Mutating a nanobody against dTDP-4-dehydrorhamnose reductase

The target was a bacterial dTDP-4-dehydrorhamnose reductase.

Target sequence: MGGEQAVQTVDDACLIFRTAWVYTLRTSAGSLRQSGFVNKVLDWARQQETLRVVSDQVANPTWARMLAEITAQVLARGEEYIHERAGLYHLAGGGFASRFEWARLILELDPNRHEQMVKELLPAPTSDFPTPARRPLFSALNCDKFAATFGLRLSAWEAALRMAMDVLK

Starting nanobody, numbered sequentially along the chain: QVQLQESGGGLVQPGGSLRLSCAASGSIFRLDIMGWYRQAPGKQRELVAAISTSGSTYYADSVKGRFTISRDNAKNTVYLQMNSLKPEDTAVYYCTATSHEREEDYWGQGTQVTVSS

Structure prediction before any mutation:
């Protein structure tokens, strides 16, 4: 698994949640921007008139707050419930996005859109950015097992991003 | 032992349509994501479209509005309806499938699509 996916262990005994493209947003007042794709796109948009973003890497943007909230809901059901359902689950934002589609919506939803210098957002293939390490192109996760087991699902990635940007305001 | 068999390729005039099919055999486990890549001569392989068992889809920008991916979960078969074909769509099209349980990706042998100008 590459750096774009993470494993989240819920307790000692049994629940492992594999997730993808987890993001946070900067906390309010006084905080420097943190690393991470969403914050980088916002920073790049204030520094450059043209952004090139890969369009052939695809996964599930996942808002960390919603991931934590859904995890808490599972834990609240109790230890016996959890032990009976031990195993590996995939848990990530609904739907799929390329990095390019993700960046496009970030810029659209930016609460300070008037500060942007960016005039063009252009798609690019991963091959335009040669690196020594290979990156997987399709890393999207299907979360149906989690949903069937717990009756819960994260929101579509677009809706979660909209909520995250609203909180930032 | 999962095998992916593509069909439906061929020669078509610009503006025409083709429907690709890909059936998976030998699988006793879920194929969580199925999709299509393509590779034109001298170019790198590119992702065209993908679909999950729940119907979530992805399309490359170059094919949005022209191509439609669908799947029949009971038959482990994925389809690509290709409309308004352009010479730039000429490529070998490869079916792919991913099993999260097995942590494996599977590839077909490919089917040629040629759009002659």
């Amino acid at each position: 698994m590459g750096g774009e996916q993470a494993v989240q262990t819920v307790d000692d005994a049994c629940l492992i949640f594999r997730t993808a493209w987890v993001y946070t947003l900067r906390t309010s007042a006084g905080s420097l921007r943190q690393s991470g794709f969403v914050n980088k796109v916002l920073d790049w948009a204030r520094q450059q008139e043209t952004l090139r973003v890969v369009s052939d890497q695809v996964a599930n943007p996942t808002w960390a707050r919603m991931l934590a909230e859904i995890t808490a809901q599972v834990l609240a059901r109790g230890e016996e419930y959890i032990h009976e359902r031990a195993g590996l689950y995939h848990l990530a934002g609904g739907g799929f996005a390329s990095r390019f589609e993700w960046a496009r919506l970030i810029l659209e939803l930016d609460p300070n859109r008037h500060e942007q210098m960016v005039k063009e957002l252009l798609p690019a293939p991963t091959s335009d950015f040669p690196t020594p390490a290979r990156r997987p192109l399709f890393s999207a996760l299907n979360c149906d097992k989690f949903a069937a087991t717990f009756g819960l699902r994260l929101s579509a990635w677009e809706a979660a991003l909209r909520m995250a940007m609203d909180v930032l305001k | 032992q999962v095998q992916l068999q593509e069909s439906g390729g061929g020669l078509v005039q610009p503006g025409g349509s083709l429907r690709l099919s890909c059936a998976a055999s030998g699988s006793i486990f879920r194929l969580d994501i199925m999709g299509w890549y393509r590779q034109a001569p001298g170019k790198q392989r590119e992702l065209v479209a993908a679909i999950s068992t729940s119907g979530s889809t992805y399309y490359a920008d170059s094919v949005k509005g022209r191509f439609t991916i669908s799947r029949d979960n009971a038959k482990n078969t994925v389809y690509l309806q290709m409309n308004s074909l352009k010479p730039e769509d000429t490529a070998v099209y490869y079916c792919t499938a991913t099993s999260h349980e097995r942590e494996e990706d599977y590839w077909g042998q490919g089917t040629q699509v040629t759009v002659s100008s």

Nothing was measured experimentally; all structures and binding effects were computational predictions.

In the first round, swapping Y58→P into the starting design, the initial baseline, impaired predicted binding. The tyrosine, in CDR2, had rested against target V58 and F96 and hydrogen-bonded to the backbone of target S55. With proline, the nanobody could not be placed reliably. Proline lacks an aromatic ring and constrains the backbone, and either could have been responsible.

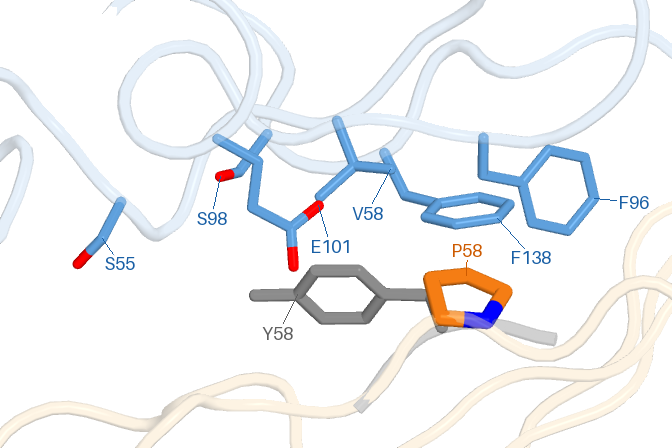
Y58→P laid onto the earlier pose, with the old side chain gray, the new one orange, and target residues including S55, V58 and F96 blue. Each close-up shows one of several predicted models, with close polar atoms joined by dashes; only those that persist from model to model count as bonds in the text.

Engineered into the baseline, the CDR1 mutation R30→K roughly preserved predicted binding. Arginine had only grazed target D144, and lysine just brushed target N142 and D144. Exchanging one long, positive side chain for another apparently mattered little at this edge of the interface, and R30 stayed.

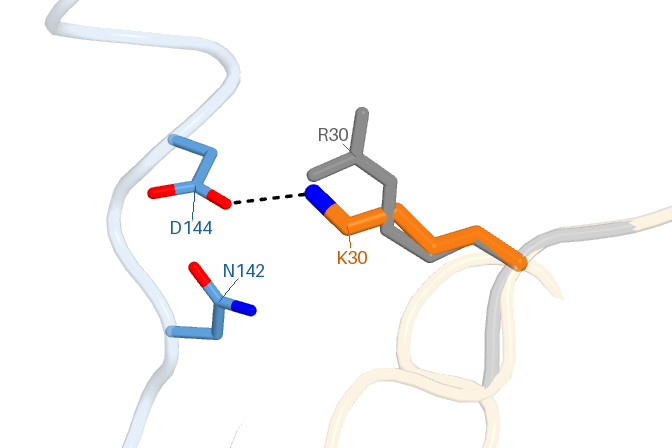
R30→K beside target N142 and D144.

Predicted binding after R30→A was about the same. Alanine made no consistent contact, and the backbone hydrogen bond from nanobody D32 to target N142 disappeared. Neither that bond nor the charge at position 30 seemed essential, and the baseline was unchanged.

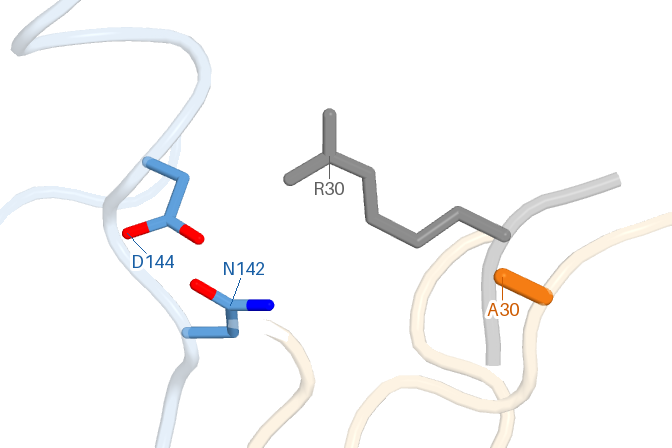
R30→A with target N142 and D144.

H100→Q, in CDR3, was evaluated next, and the prediction was favorable. Histidine had lain against target H90, L141 and N142, with a hydrogen bond to the N142 backbone. Glutamine gave up the L141 contact but kept the rest and added a hydrogen bond to target H90. Its flexible amide can both donate and accept hydrogen bonds, which probably helped it satisfy two polar partners at once. Q100 joined the baseline.

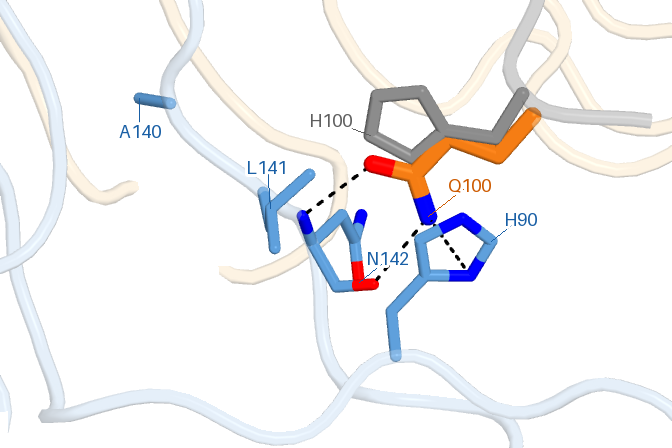
H100→Q among target H90, L141 and N142.

Swapped into this new baseline, Y58→F boosted predicted binding. Removing the hydroxyl eliminated the hydrogen bond to the target S55 backbone, but the ring stayed against target V58 and F96 and now also met S98. A partly buried hydroxyl must shed water, and its hydrogen bond may not have repaid that cost. F58 was carried forward with Q100.

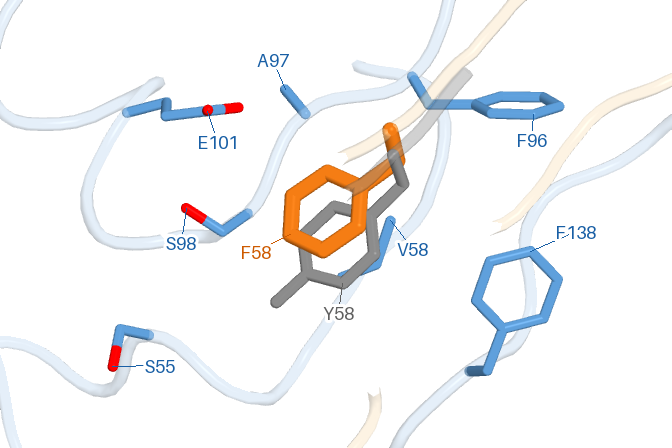
Y58→F with target S55, V58, F96 and S98.

Engineered into the baseline, F58→L greatly loosened predicted binding. Leucine still reached target V58 and F96, with A97 replacing S98. Elsewhere, nanobody Y37 and Q100 gained hydrogen bonds to the target backbone and nanobody D61 formed a salt bridge with target R104, while nanobody D32 lost its backbone bond. The new contacts did not rescue the mutation, suggesting that this patch suited a flat ring much better than a branched hydrophobic group. F58 remained.

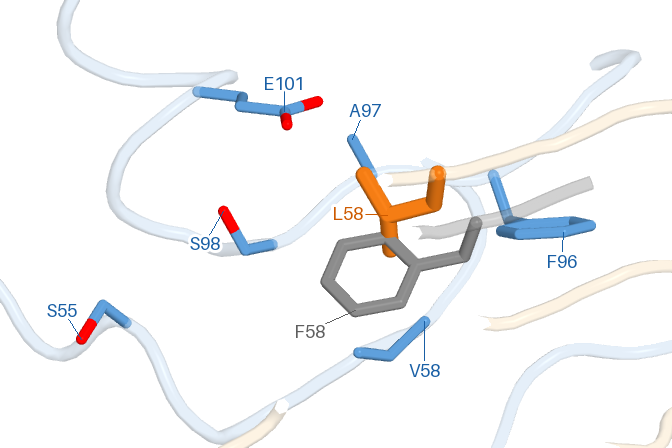
F58→L against target V58, F96, A97 and S98.

Modelled binding after Y59→F, at the next CDR2 position, was essentially unchanged. Tyrosine had made only glancing contact with target E101, and phenylalanine had no steady partner. The substitution that had helped at position 58 thus did little one residue away, probably because this side chain hardly engaged the target. It was not kept.

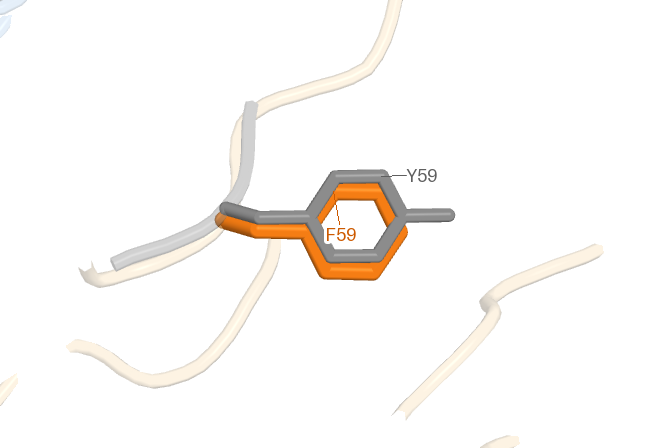
Y59→F, with no target residue near enough to be drawn.

S54→N, also in CDR2, was evaluated in round eight, and the computed effect was neutral. Serine had skimmed target D144, whereas asparagine hydrogen-bonded to it. An exposed hydrogen bond often merely replaces one to water, which may explain the lack of benefit. The baseline retained serine.

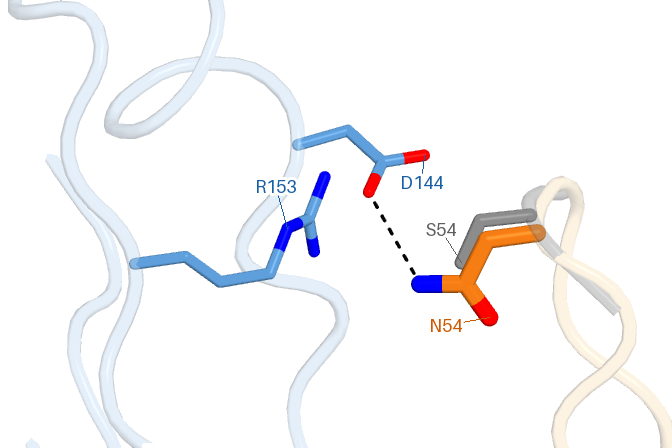
S54→N near target D144 and R153.

Swapped in together, the CDR1 mutations D32→L and I33→V severely impaired predicted binding. D32 had pressed against target N142 and bonded to it through the backbone, while I33 had contacted target F96 and F138. The double mutant had no dependable pose. Leucine may have been a poor neighbor for the polar asparagine, or valine too short for the aromatic patch, but this round could not separate the two. Both were discarded.

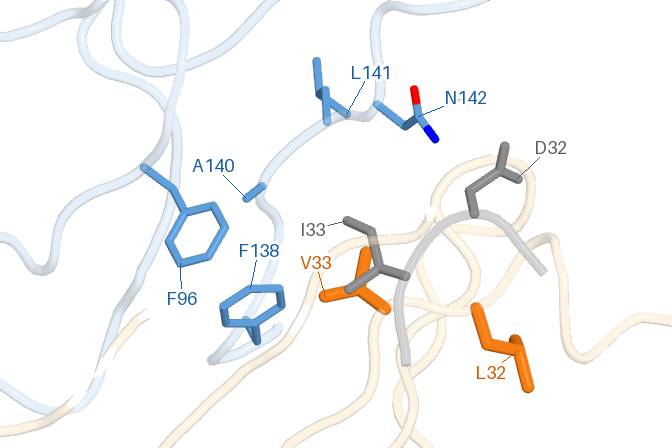
D32→L and I33→V with target F96, F138 and N142.

Engineered into the baseline, S54→Y sharply loosened modelled binding and was dropped. Where serine had scarcely reached target D144, tyrosine lay against D144 and R153, and nanobody Q100 picked up contact with target L141. These added contacts did not explain the decline, although a bulky ring may have been hard to accommodate where the smaller asparagine had fitted.

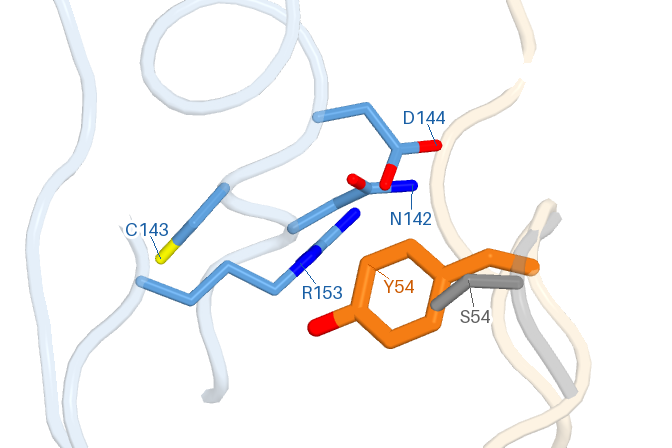
S54→Y beside target N142, D144 and R153.

Predicted binding after R30→H and Y59→D together was about the same. In the current baseline's model, R30 formed a salt bridge with target D144; histidine only brushed that residue and target N142. Aspartate at position 59 lost tyrosine's faint contact with target E101. Neither mutation was adopted, and the result agreed with the earlier tolerance at both positions.

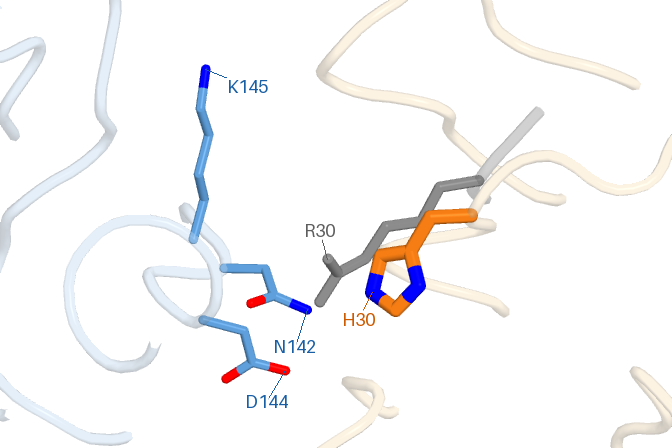
R30→H near target N142, D144 and K145.

I33→L was evaluated alone, and the prediction was unfavorable. Isoleucine had spanned target F96 and F138, but leucine contacted only F138. These side chains are equal in size and differ in where they branch, so the fit probably depended on shape as well as hydrophobicity. I33 stayed in the baseline.

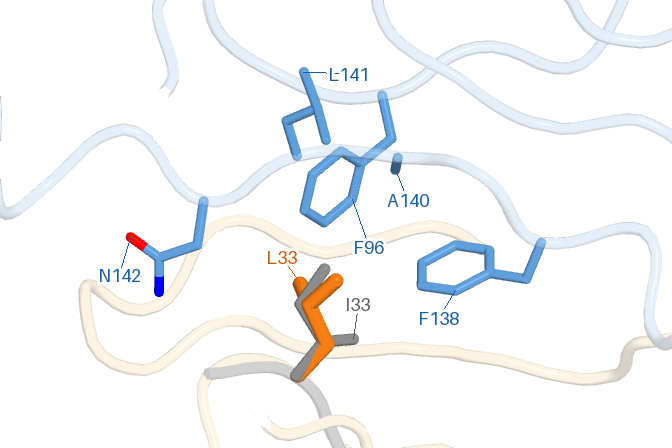
I33→L with target F96, F138 and A140.

Swapped into CDR2 as a pair, S56→T and F58→Q greatly impaired computed binding. Serine had sat against target F96, whereas threonine only grazed target D144. Glutamine touched target F96 and hydrogen-bonded to its backbone but lost target V58 and S98. The nanobody shifted, making some new contacts while separating its L47 from target F138, its S52 from target F96 and its K64 from target E101. Loss of the ring was a plausible cause given F58→L, though threonine could have contributed. Neither was kept.

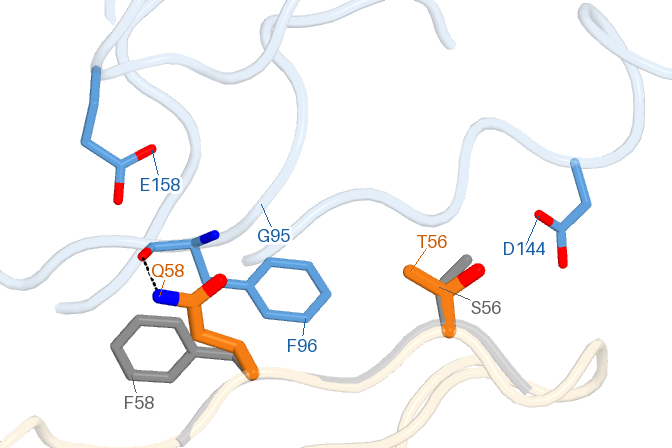
S56→T and F58→Q near target G95, F96 and D144, with the old nanobody laid onto the new pose.

Engineered into CDR3, E103→W greatly loosened predicted binding. Glutamate had formed a salt bridge with target R18, which the uncharged tryptophan hardly reached. Losing that charge pair, perhaps compounded by the added bulk, likely outweighed a new contact between nanobody Q100 and target L141. E103 was retained.

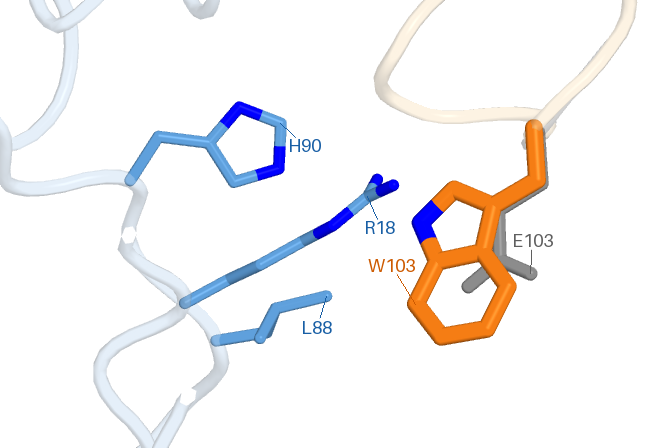
E103→W with target R18, L88 and H90.

Modelled binding after S54→W was much weaker. Serine's light contact with target D144 gave way to tryptophan lying against target L141 and N142, and the nanobody moved. Its Q100 and D105 gained contacts, but its D32 left target N142 and its S52 left target F96. As with tyrosine, a large ring seemed to fit this position poorly, and the baseline stood.

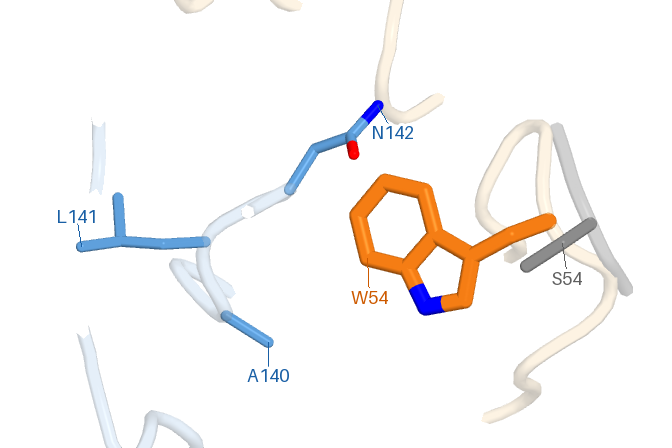
S54→W near target A140, L141 and N142, with the old nanobody laid onto the new pose.

G55→D in CDR2 and E101→D in CDR3 were evaluated together, and the prediction was favorable. Nanobody position 55 had no consistent target contact before or after. Nanobody E101 had none either, while its replacement just reached target K145, and nanobody I33 gained contact with target N142. A weak attraction to the lysine or a change in loop shape might have helped, but the contacts did not clearly explain the gain, and neither mutation could be credited alone. Both entered the baseline.

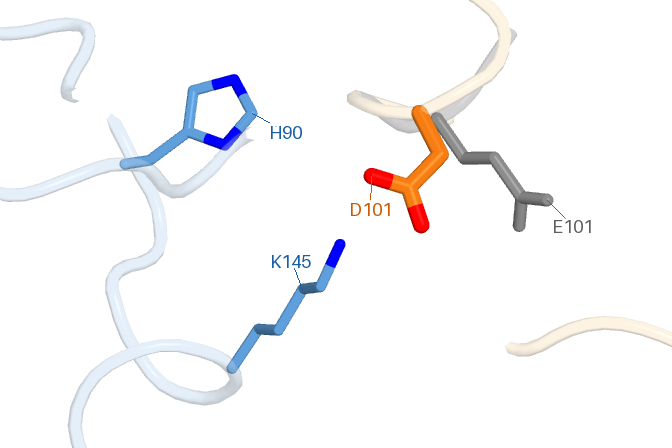
Nanobody E101→D with target H90 and K145.

The best design overall carried G55→D, Y58→F, H100→Q and E101→D. It was predicted to bind far better than the starting nanobody, with a confidently modelled interface.

Final sequence: QVQLQESGGGLVQPGGSLRLSCAASGSIFRLDIMGWYRQAPGKQRELVAAISTSDSTFYADSVKGRFTISRDNAKNTVYLQMNSLKPEDTAVYYCTATSQDREEDYWGQGTQVTVSS

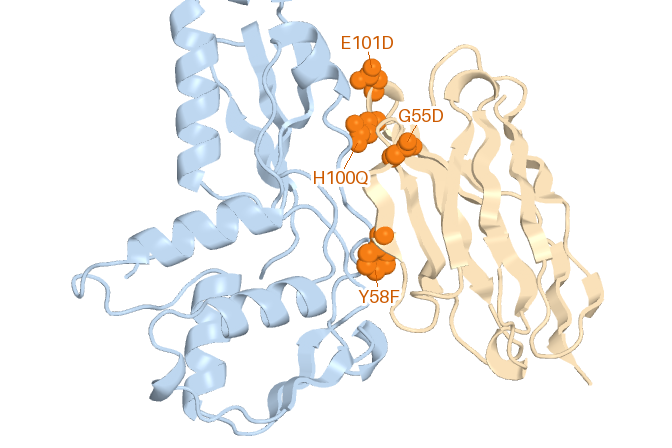
The whole final complex, with the target pale blue, the nanobody pale orange, and side chains that differ from the start as orange spheres.

Taken together, the predictions favored a closely fitted hydrophobic patch on the binder. Position 58 did best with phenylalanine against target V58, F96 and S98, and position 33 with isoleucine beside target F138. In the final model, nanobody L47 and A50 also covered F138, and nanobody S52 and S56 met target F96, though none of these four was varied alone.

Around that patch, the predictions favored matched polar groups: glutamine at 100 for target H90 and N142, glutamate at 103 for target R18, and a small polar residue at 54 near target D144. The final model also paired nanobody D32 and T53 with target N142, and nanobody K64 with target E101. Aspartates at binder positions 55 and 101 were favored as a pair, while positions 30 and 59 tolerated change without benefit. The changes to avoid, by these predictions, were removing the ring at 58, reshaping the side chain at 33, placing a large aromatic group at 54, and trading the charge at 103 for bulk.